# A nanobody against a Bacteroidales DUF3826 protein

The target was a DUF3826 domain-containing protein from Bacteroidales, possibly just one domain of it. Its site was helical, comprising Trp56, Phe59, Tyr60, Ser63, Ile64, His67, Asn68, Ala104, Gln107 and Ile108. All structures and outcomes here are a model's predictions, plausible but unverified by experiment.

Target sequence: MMKKALILLLLYFSAAIAGRAQQQQPLTPEQKEKQLYEAIQKQVDDYAENLNLEDWQIFYADSILTHNLVELSKEYEAQSKNKVSDSSIYMLIQDTWMEKTYQAFKQILNEEQWQKYLKTGAGRAKKDRDKRAAKAKKS

Starting nanobody: QVQLVETGGGLVQPGGSLRLSCTASGFSLSTLFATWYRQAPGKQRELVAVISSDGSIINYTDSVRGRFTISRDNTKNMVYLQMNSLKPEDTAVYYCNVEPRDSWGQGTQVTVSS

Structure prediction before any mutation:
């Protein structure tokens, strides 16, 4: 079972950016963009295979992931440039874009594909996001 | 009765513009991705553009990027395709659709010829 593949991909990018900036020469903006698009394509290919997506669904999944992950990356970069270190702010940004991705996939997947998607870790991630959102409201 | 009806096609010269409209009846577009497809004579139907339910996600096939603009008006239950800088290669019947639906309208003919 794939565990939170989309979330792990985002965490790998965030950790790689931070670790490289501290340990070695930072990636250029062009190199970061290339790595991001390669990771997006790999995730689209993984969903296409694991969910048995049709060609139109692959086009939609590519569109959803590209838009949302690029926007997430931009928001992360903006906070990092402003020296924001509060992890709850980065978690909120991640939760926002993961929820948008979840809802968009719900619109394009049939019921069988949807159940498979939930088992990739998306279902557990959704429950975790809802729990965090509920705590934030009460606090 | 669930229908998607495409309008706005016609004959234009190369470099011209057309605006296609897609009207949904019998159901609401407001929660659905919408897609324009086209089918040229002797070819399979191909994706042209997609727009998410709230309009925040938009994508195009490479051959139309920068020339075509997809948009939607959920209050009117409509989707549009603005086609600029039209080329003879854009000649096709254009269809809108909301996947995973299995029904197609009649489409609207776009012919780009001098």
């Amino acid at each position: 079972m794939m565990k939170k593949a989309l979330i792990l991909l985002l965490l790998y990018f965030s950790a790689a950016i931070a670790g490289r900036a501290q340990q070695q020469q930072p990636l250029t903006p062009e190199q970061k963009e290339k790595q991001l698009y390669e990771a997006i394509q790999k995730q689209v290919d993984d969903y296409a295979e694991n969910l048995n997506l049709e060609d139109w669904q692959i086009f939609y999944a590519d569109s959803i992931l590209t838009h949302n992950l690029v926007e997430l990356s931009k928001e992360y970069e903006a906070q990092s440039k402003n020296k924001v270190s509060d992890s709850s702010i980065y978690m909120l940004i991640q939760d926002t874009w993961m929820e948008k991705t979840y809802q968009a996939f719900k619109q394009i997947l049939n019921e069988e594909q949807w159940q498979k998607y939930l088992k990739t870790g998306a279902g557990r991630a959704k429950k975790d996001r809802d729990k965090r959102a509920a705590k934030a409201k009460k606090s | 009765q669930v229908q998607l009806v495409e309008t706005g096609g016609g004959l234009v010269q190369p470099g011209g513009s057309l605006r296609l409209s897609c009207t949904a009846s019998g159901f609401s577009l407001s929660t659905l991705f919408a897609t324009w497809y086209r089918q040229a004579p002797g070819k399979q139907r191909e994706l042209v553009a997609v727009i998410s339910s709230d309009g925040s996600i938009i994508n195009y096939t490479d051959s139309v990027r920068g020339r075509f603009t997809i948009s939607r008006d959920n209050t009117k239950n409509m989707v549009y395709l603005q086609m600029n800088s039209l080329k003879p290669e854009d000649t096709a019947v254009y269809y809108c659709n909301v996947e995973p639906r299995d029904s197609w309208g009649q489409g609207t003919q776009v012919t780009v010829s001098s």

Residues were numbered sequentially along each chain, without an antibody numbering scheme. Each round changed one binder residue in the baseline, the best design up to that point.

## CDR1 facing target Tyr60

Round 1 changed threonine 35 to phenylalanine in CDR1, and the modelled interaction got much weaker. Threonine had rested against target Tyr60 and hydrogen-bonded to it. A phenyl ring is bulkier and cannot make that bond, and the variant could not be placed reliably on the target.

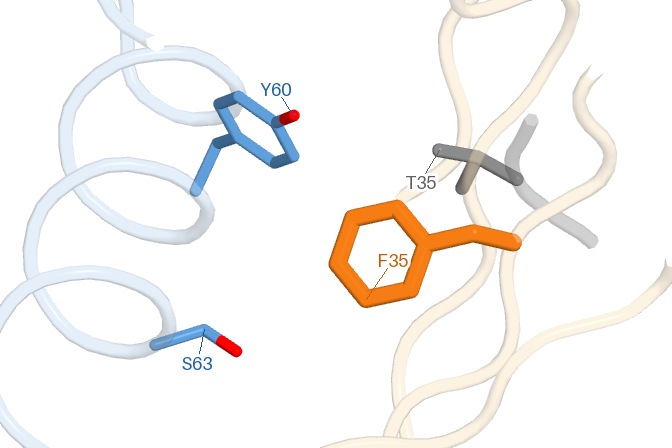
Threonine 35 to phenylalanine near target Tyr60 and Ser63, with the old side chain gray, the new one orange and target residues blue. The close-ups each come from a single predicted structure, whose polar contacts are dashed; the text follows the consensus of the predictions, so the two can differ.

Round 2, threonine 35 to isoleucine, gave a far poorer predicted binder, again with an uncertain placement. Isoleucine keeps threonine's branched shape but lacks its hydroxyl, which suggested that the polar link to target Tyr60 mattered beyond size alone.

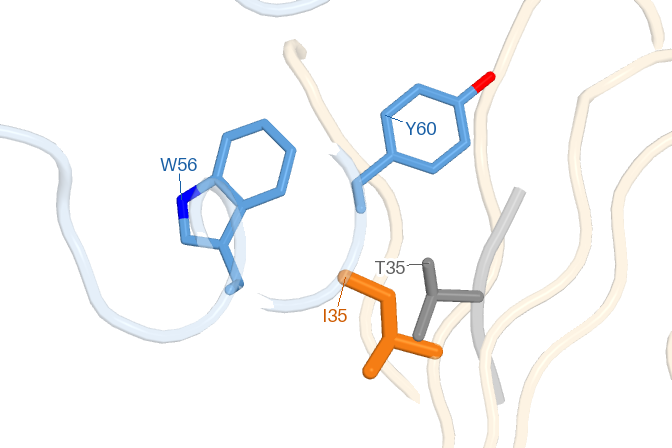
Threonine 35 to isoleucine, shown with target Trp56 and Tyr60.

## CDR2 along target Phe59 and Ser63

In round 3, changing valine 50 to leucine in CDR2 raised predicted affinity greatly. Valine had touched target Phe59 and Tyr60; leucine kept both and also reached Ser63. The longer hydrophobic side chain probably filled the space beside the rings more completely. Leu50 entered the baseline.

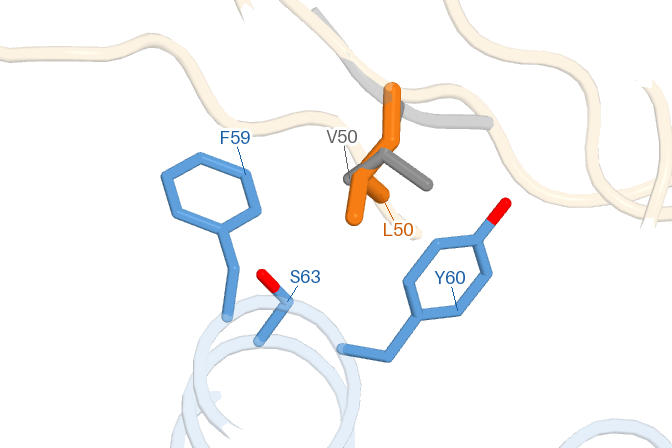
Valine 50 to leucine beside target Phe59, Tyr60 and Ser63.

Round 4 took asparagine 59 to tyrosine, also in CDR2, and predicted affinity fell sharply. Asparagine had lain against target Phe59 and Ser63, hydrogen-bonding to the serine. No dependable arrangement emerged with tyrosine, whose ring may have been too large to preserve that close polar fit.

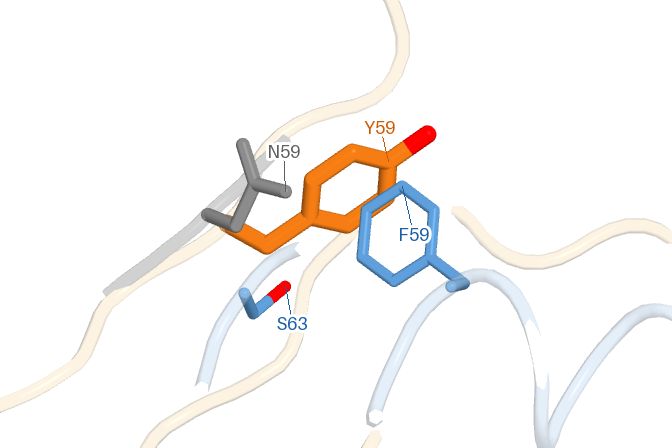
Asparagine 59 to tyrosine near target Phe59 and Ser63, with the variant laid onto the earlier design's pose.

With leucine 50 to alanine in round 5, the modelled interaction became far weaker. Alanine still touched target Phe59 and Tyr60 but fell short of Ser63, and the nanobody shifted. Binder Phe33 traded target Ile64 and Ala104 for Ile108, and binder Ser56 lost its backbone hydrogen bond to His67. New contacts with target Tyr60 and Asp55 evidently did not compensate.

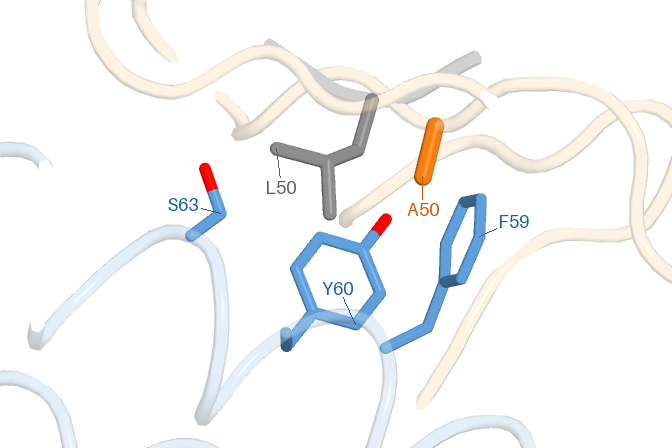
Leucine 50 to alanine, shown with target Phe59, Tyr60 and Ser63.

## CDR1 and CDR3 around target Tyr60 and Trp56

Round 6 changed phenylalanine 33 to methionine in CDR1, producing a much poorer predicted binder. The ring had spanned target Tyr60, Ile64, Ala104 and Gln107. Methionine is hydrophobic too, but more flexible, and may not have steadied this particular baseline, since the variant's position on the target was unresolved.

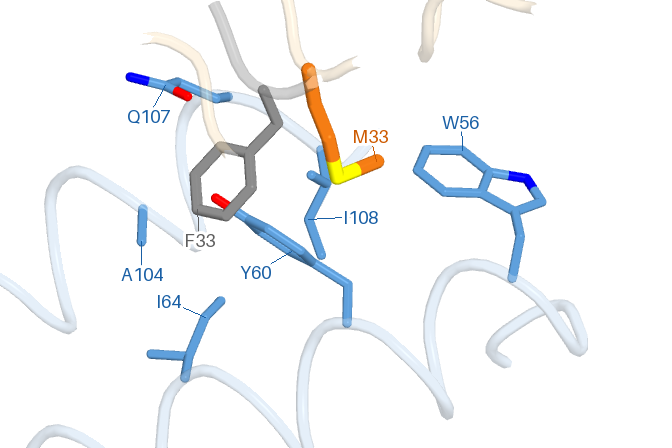
Phenylalanine 33 to methionine among target Trp56, Tyr60, Ile64, Ala104, Gln107 and Ile108.

Phenylalanine 33 to proline, in round 7, left predicted affinity far lower. The model found no trustworthy placement. Proline probably lacked the reach to cover the same patch, and it also constrains the backbone.

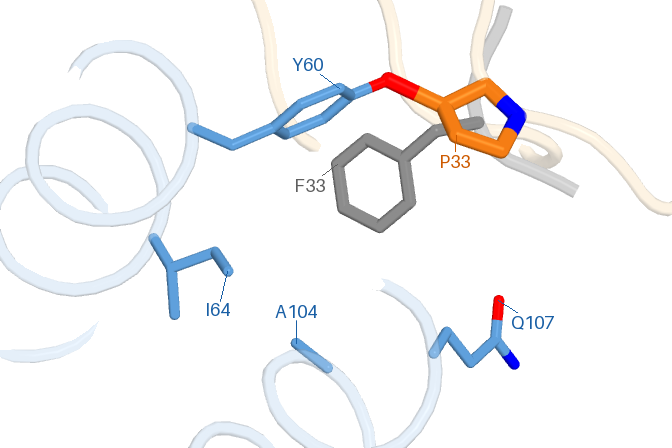
Phenylalanine 33 to proline near target Tyr60, Ile64, Ala104 and Gln107.

Round 8 changed proline 100 to leucine in CDR3, and the modelled interaction weakened greatly. Leucine kept proline's contact with target Trp56 and added Tyr60, so the contacts did not explain the result. Proline's rigidity may have helped shape the loop.

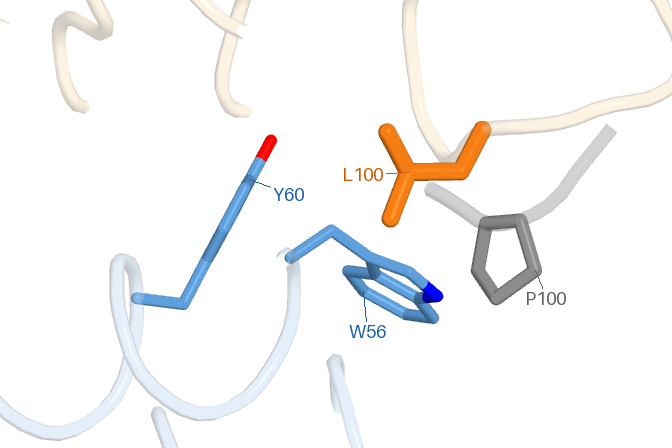
Proline 100 to leucine beside target Trp56 and Tyr60.

## CDR2 from target Phe59 to His67

Round 9, leucine 50 to isoleucine, yielded a poorer predicted binder. Like valine, isoleucine touched target Phe59 and Tyr60 but missed Ser63. Leucine and isoleucine are the same size, so branching farther from the backbone appeared to suit this space.

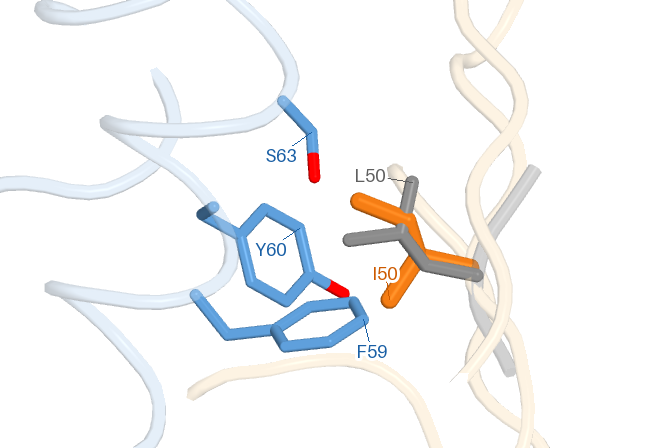
Leucine 50 to isoleucine near target Phe59, Tyr60 and Ser63.

In round 10, serine 56 to aspartate in CDR2 left predicted affinity about the same. The hydrogen bond to target His67 survived, plausibly because it came from the binder's backbone. Binder Pro100 lost touch with target Trp56 at no evident cost. The baseline kept Ser56.

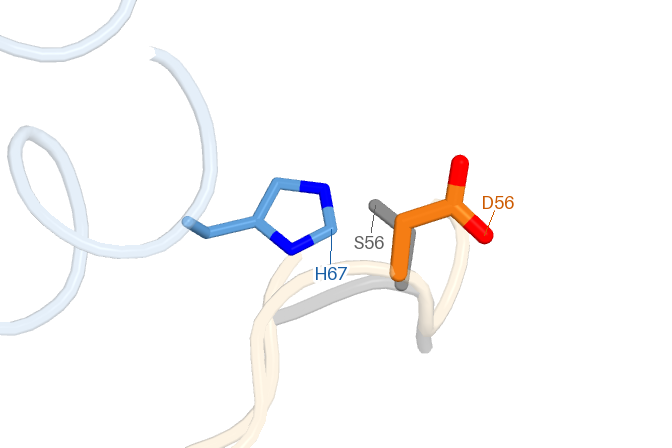
Serine 56 to aspartate beside target His67.

## CDR3 and CDR2 at the flanks of the site

Round 11 changed glutamate 99 to proline in CDR3, and the modelled interaction got stronger. In the baseline, glutamate had only grazed target Tyr60 and Gln107. Proline settled against Trp56, Tyr60 and Ile108, although binder Pro100 lost contact with Trp56. A compact nonpolar ring likely suited this hydrophobic surface better than a flexible acid. Pro99 was carried forward.

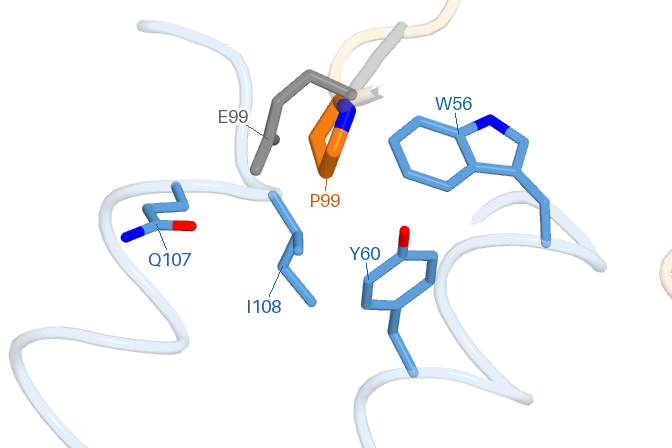
Glutamate 99 to proline among target Trp56, Tyr60, Gln107 and Ile108.

Isoleucine 57 to leucine in CDR2, round 12, made little difference to predicted affinity. Both side chains lay against target Ser63, Ile64 and His67, suggesting that either shape fitted. Binder Leu32 and Pro99 gained contact with target Gln107, while backbone hydrogen bonds from binder Thr31 to Gln107 and Ser56 to His67 disappeared. Ile57 stayed.

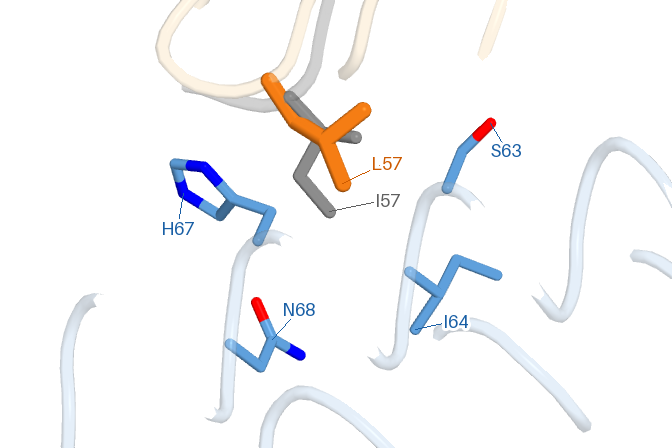
Isoleucine 57 to leucine near target Ser63, Ile64, His67 and Asn68.

## The middle of the site and target Gln107

Round 13 took leucine 50 to glycine, and predicted affinity dropped steeply. Without a side chain, the position lost target Ser63 and scarcely met Phe59 and Tyr60, probably leaving a gap. Binder Thr31, Phe33 and Pro99 also lost contacts, which a new backbone hydrogen bond from binder Ala34 to Tyr60 and Pro100's return to Trp56 did not appear to offset.

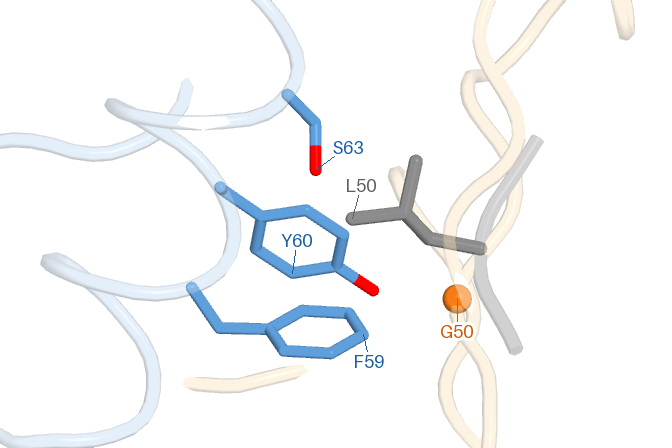
Leucine 50 to glycine, shown with target Phe59, Tyr60 and Ser63.

Round 14 changed threonine 35 to aspartate and gave a better predicted binder. Threonine by then only hydrogen-bonded to target Tyr60; aspartate kept the bond and also lay against the residue. A carboxylate is a good acceptor for a tyrosine hydroxyl, which might explain its advantage where nonpolar side chains had fared badly.

Nearby, binder Leu32 met target Gln107, and Pro100 regained Trp56. Binder Pro99 left Ile108 and formed a backbone hydrogen bond to Gln107, while Thr31 lost its own. Asp35 joined the baseline.

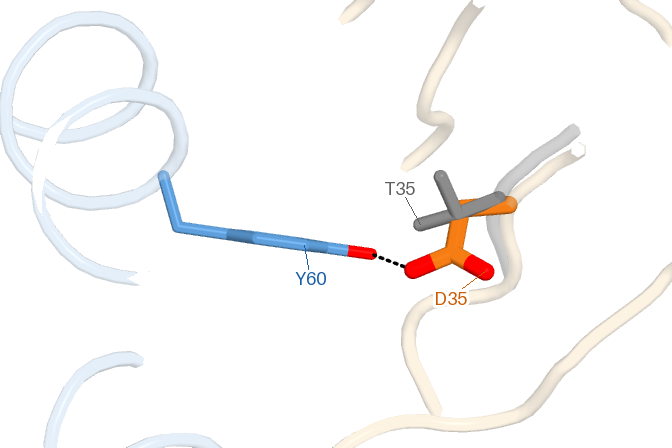
Threonine 35 to aspartate beside target Tyr60.

After valine 98 to tyrosine in CDR3, round 15, the modelled interaction was essentially unchanged. Both residues merely brushed target Gln107, so the larger ring apparently found little to engage. Binder Pro99 gained contact with Gln107 and Ile108, while Pro100 lost Trp56. Val98 was retained.

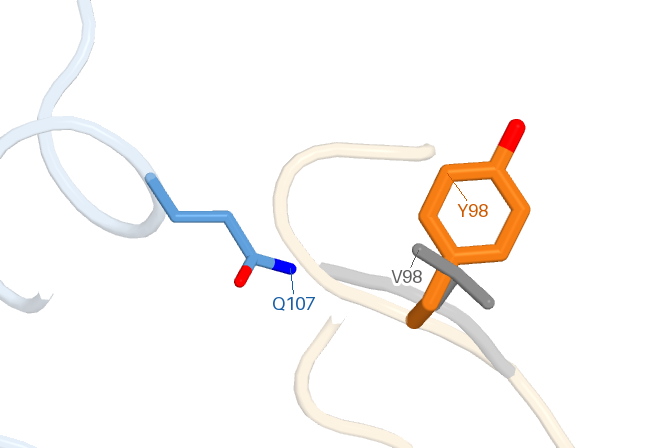
Valine 98 to tyrosine near target Gln107.

Round 16 changed phenylalanine 33 to methionine on the current baseline, and predicted affinity held about level. Methionine reproduced the contacts with target Tyr60, Ile64, Ala104 and Gln107, including a backbone hydrogen bond to Gln107, though binder Leu47 lost Tyr60. Pro99 and Asp35, both absent in round 6, may have steadied the interface enough to tolerate it, but their separate roles were not tested. Phe33 remained.

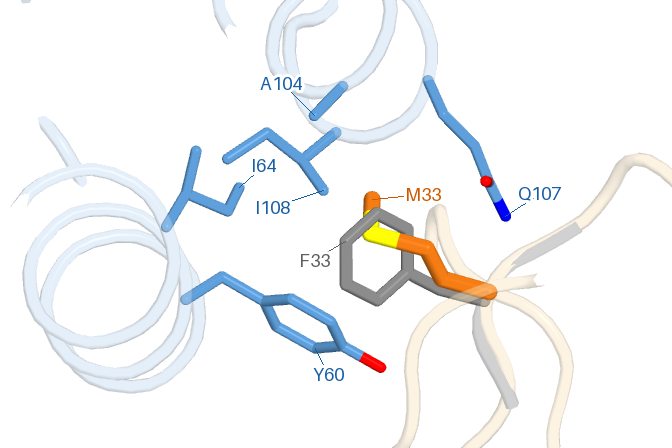
Phenylalanine 33 to methionine among target Tyr60, Ile64, Ala104, Gln107 and Ile108.

## The whole interface

The best design came from round 14 and combined valine 50 to leucine, glutamate 99 to proline and threonine 35 to aspartate. It was a far better predicted binder than the starting nanobody, with a confidently modelled interface.

Final nanobody: QVQLVETGGGLVQPGGSLRLSCTASGFSLSTLFADWYRQAPGKQRELVALISSDGSIINYTDSVRGRFTISRDNTKNMVYLQMNSLKPEDTAVYYCNVPPRDSWGQGTQVTVSS

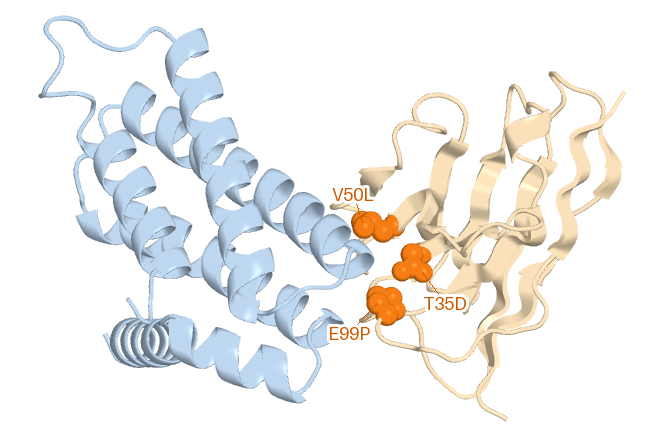
The final complex, with the target pale blue, the binder pale orange and side chains that differ from the start as orange spheres.

The predictions favored hydrophobic cover around target Phe59 and Tyr60, together with small polar partners for Tyr60 and Ser63. On the binder, that meant leucine at 50, supported by framework Leu47 and Thr61, with aspartate at 35 and asparagine at 59 supplying hydrogen bonds. Position 33 called for a large hydrophobic side chain spanning target Tyr60, Ile64, Ala104 and Gln107, and phenylalanine was more dependable than methionine. Prolines were preferred at 99 and 100, against target Trp56. Binder positions 56, 57 and 98 tolerated the alternatives tried.

The predictions argued against nonpolar residues at binder position 35, smaller or beta-branched ones at 50, tyrosine at 59, proline at 33 and leucine at 100.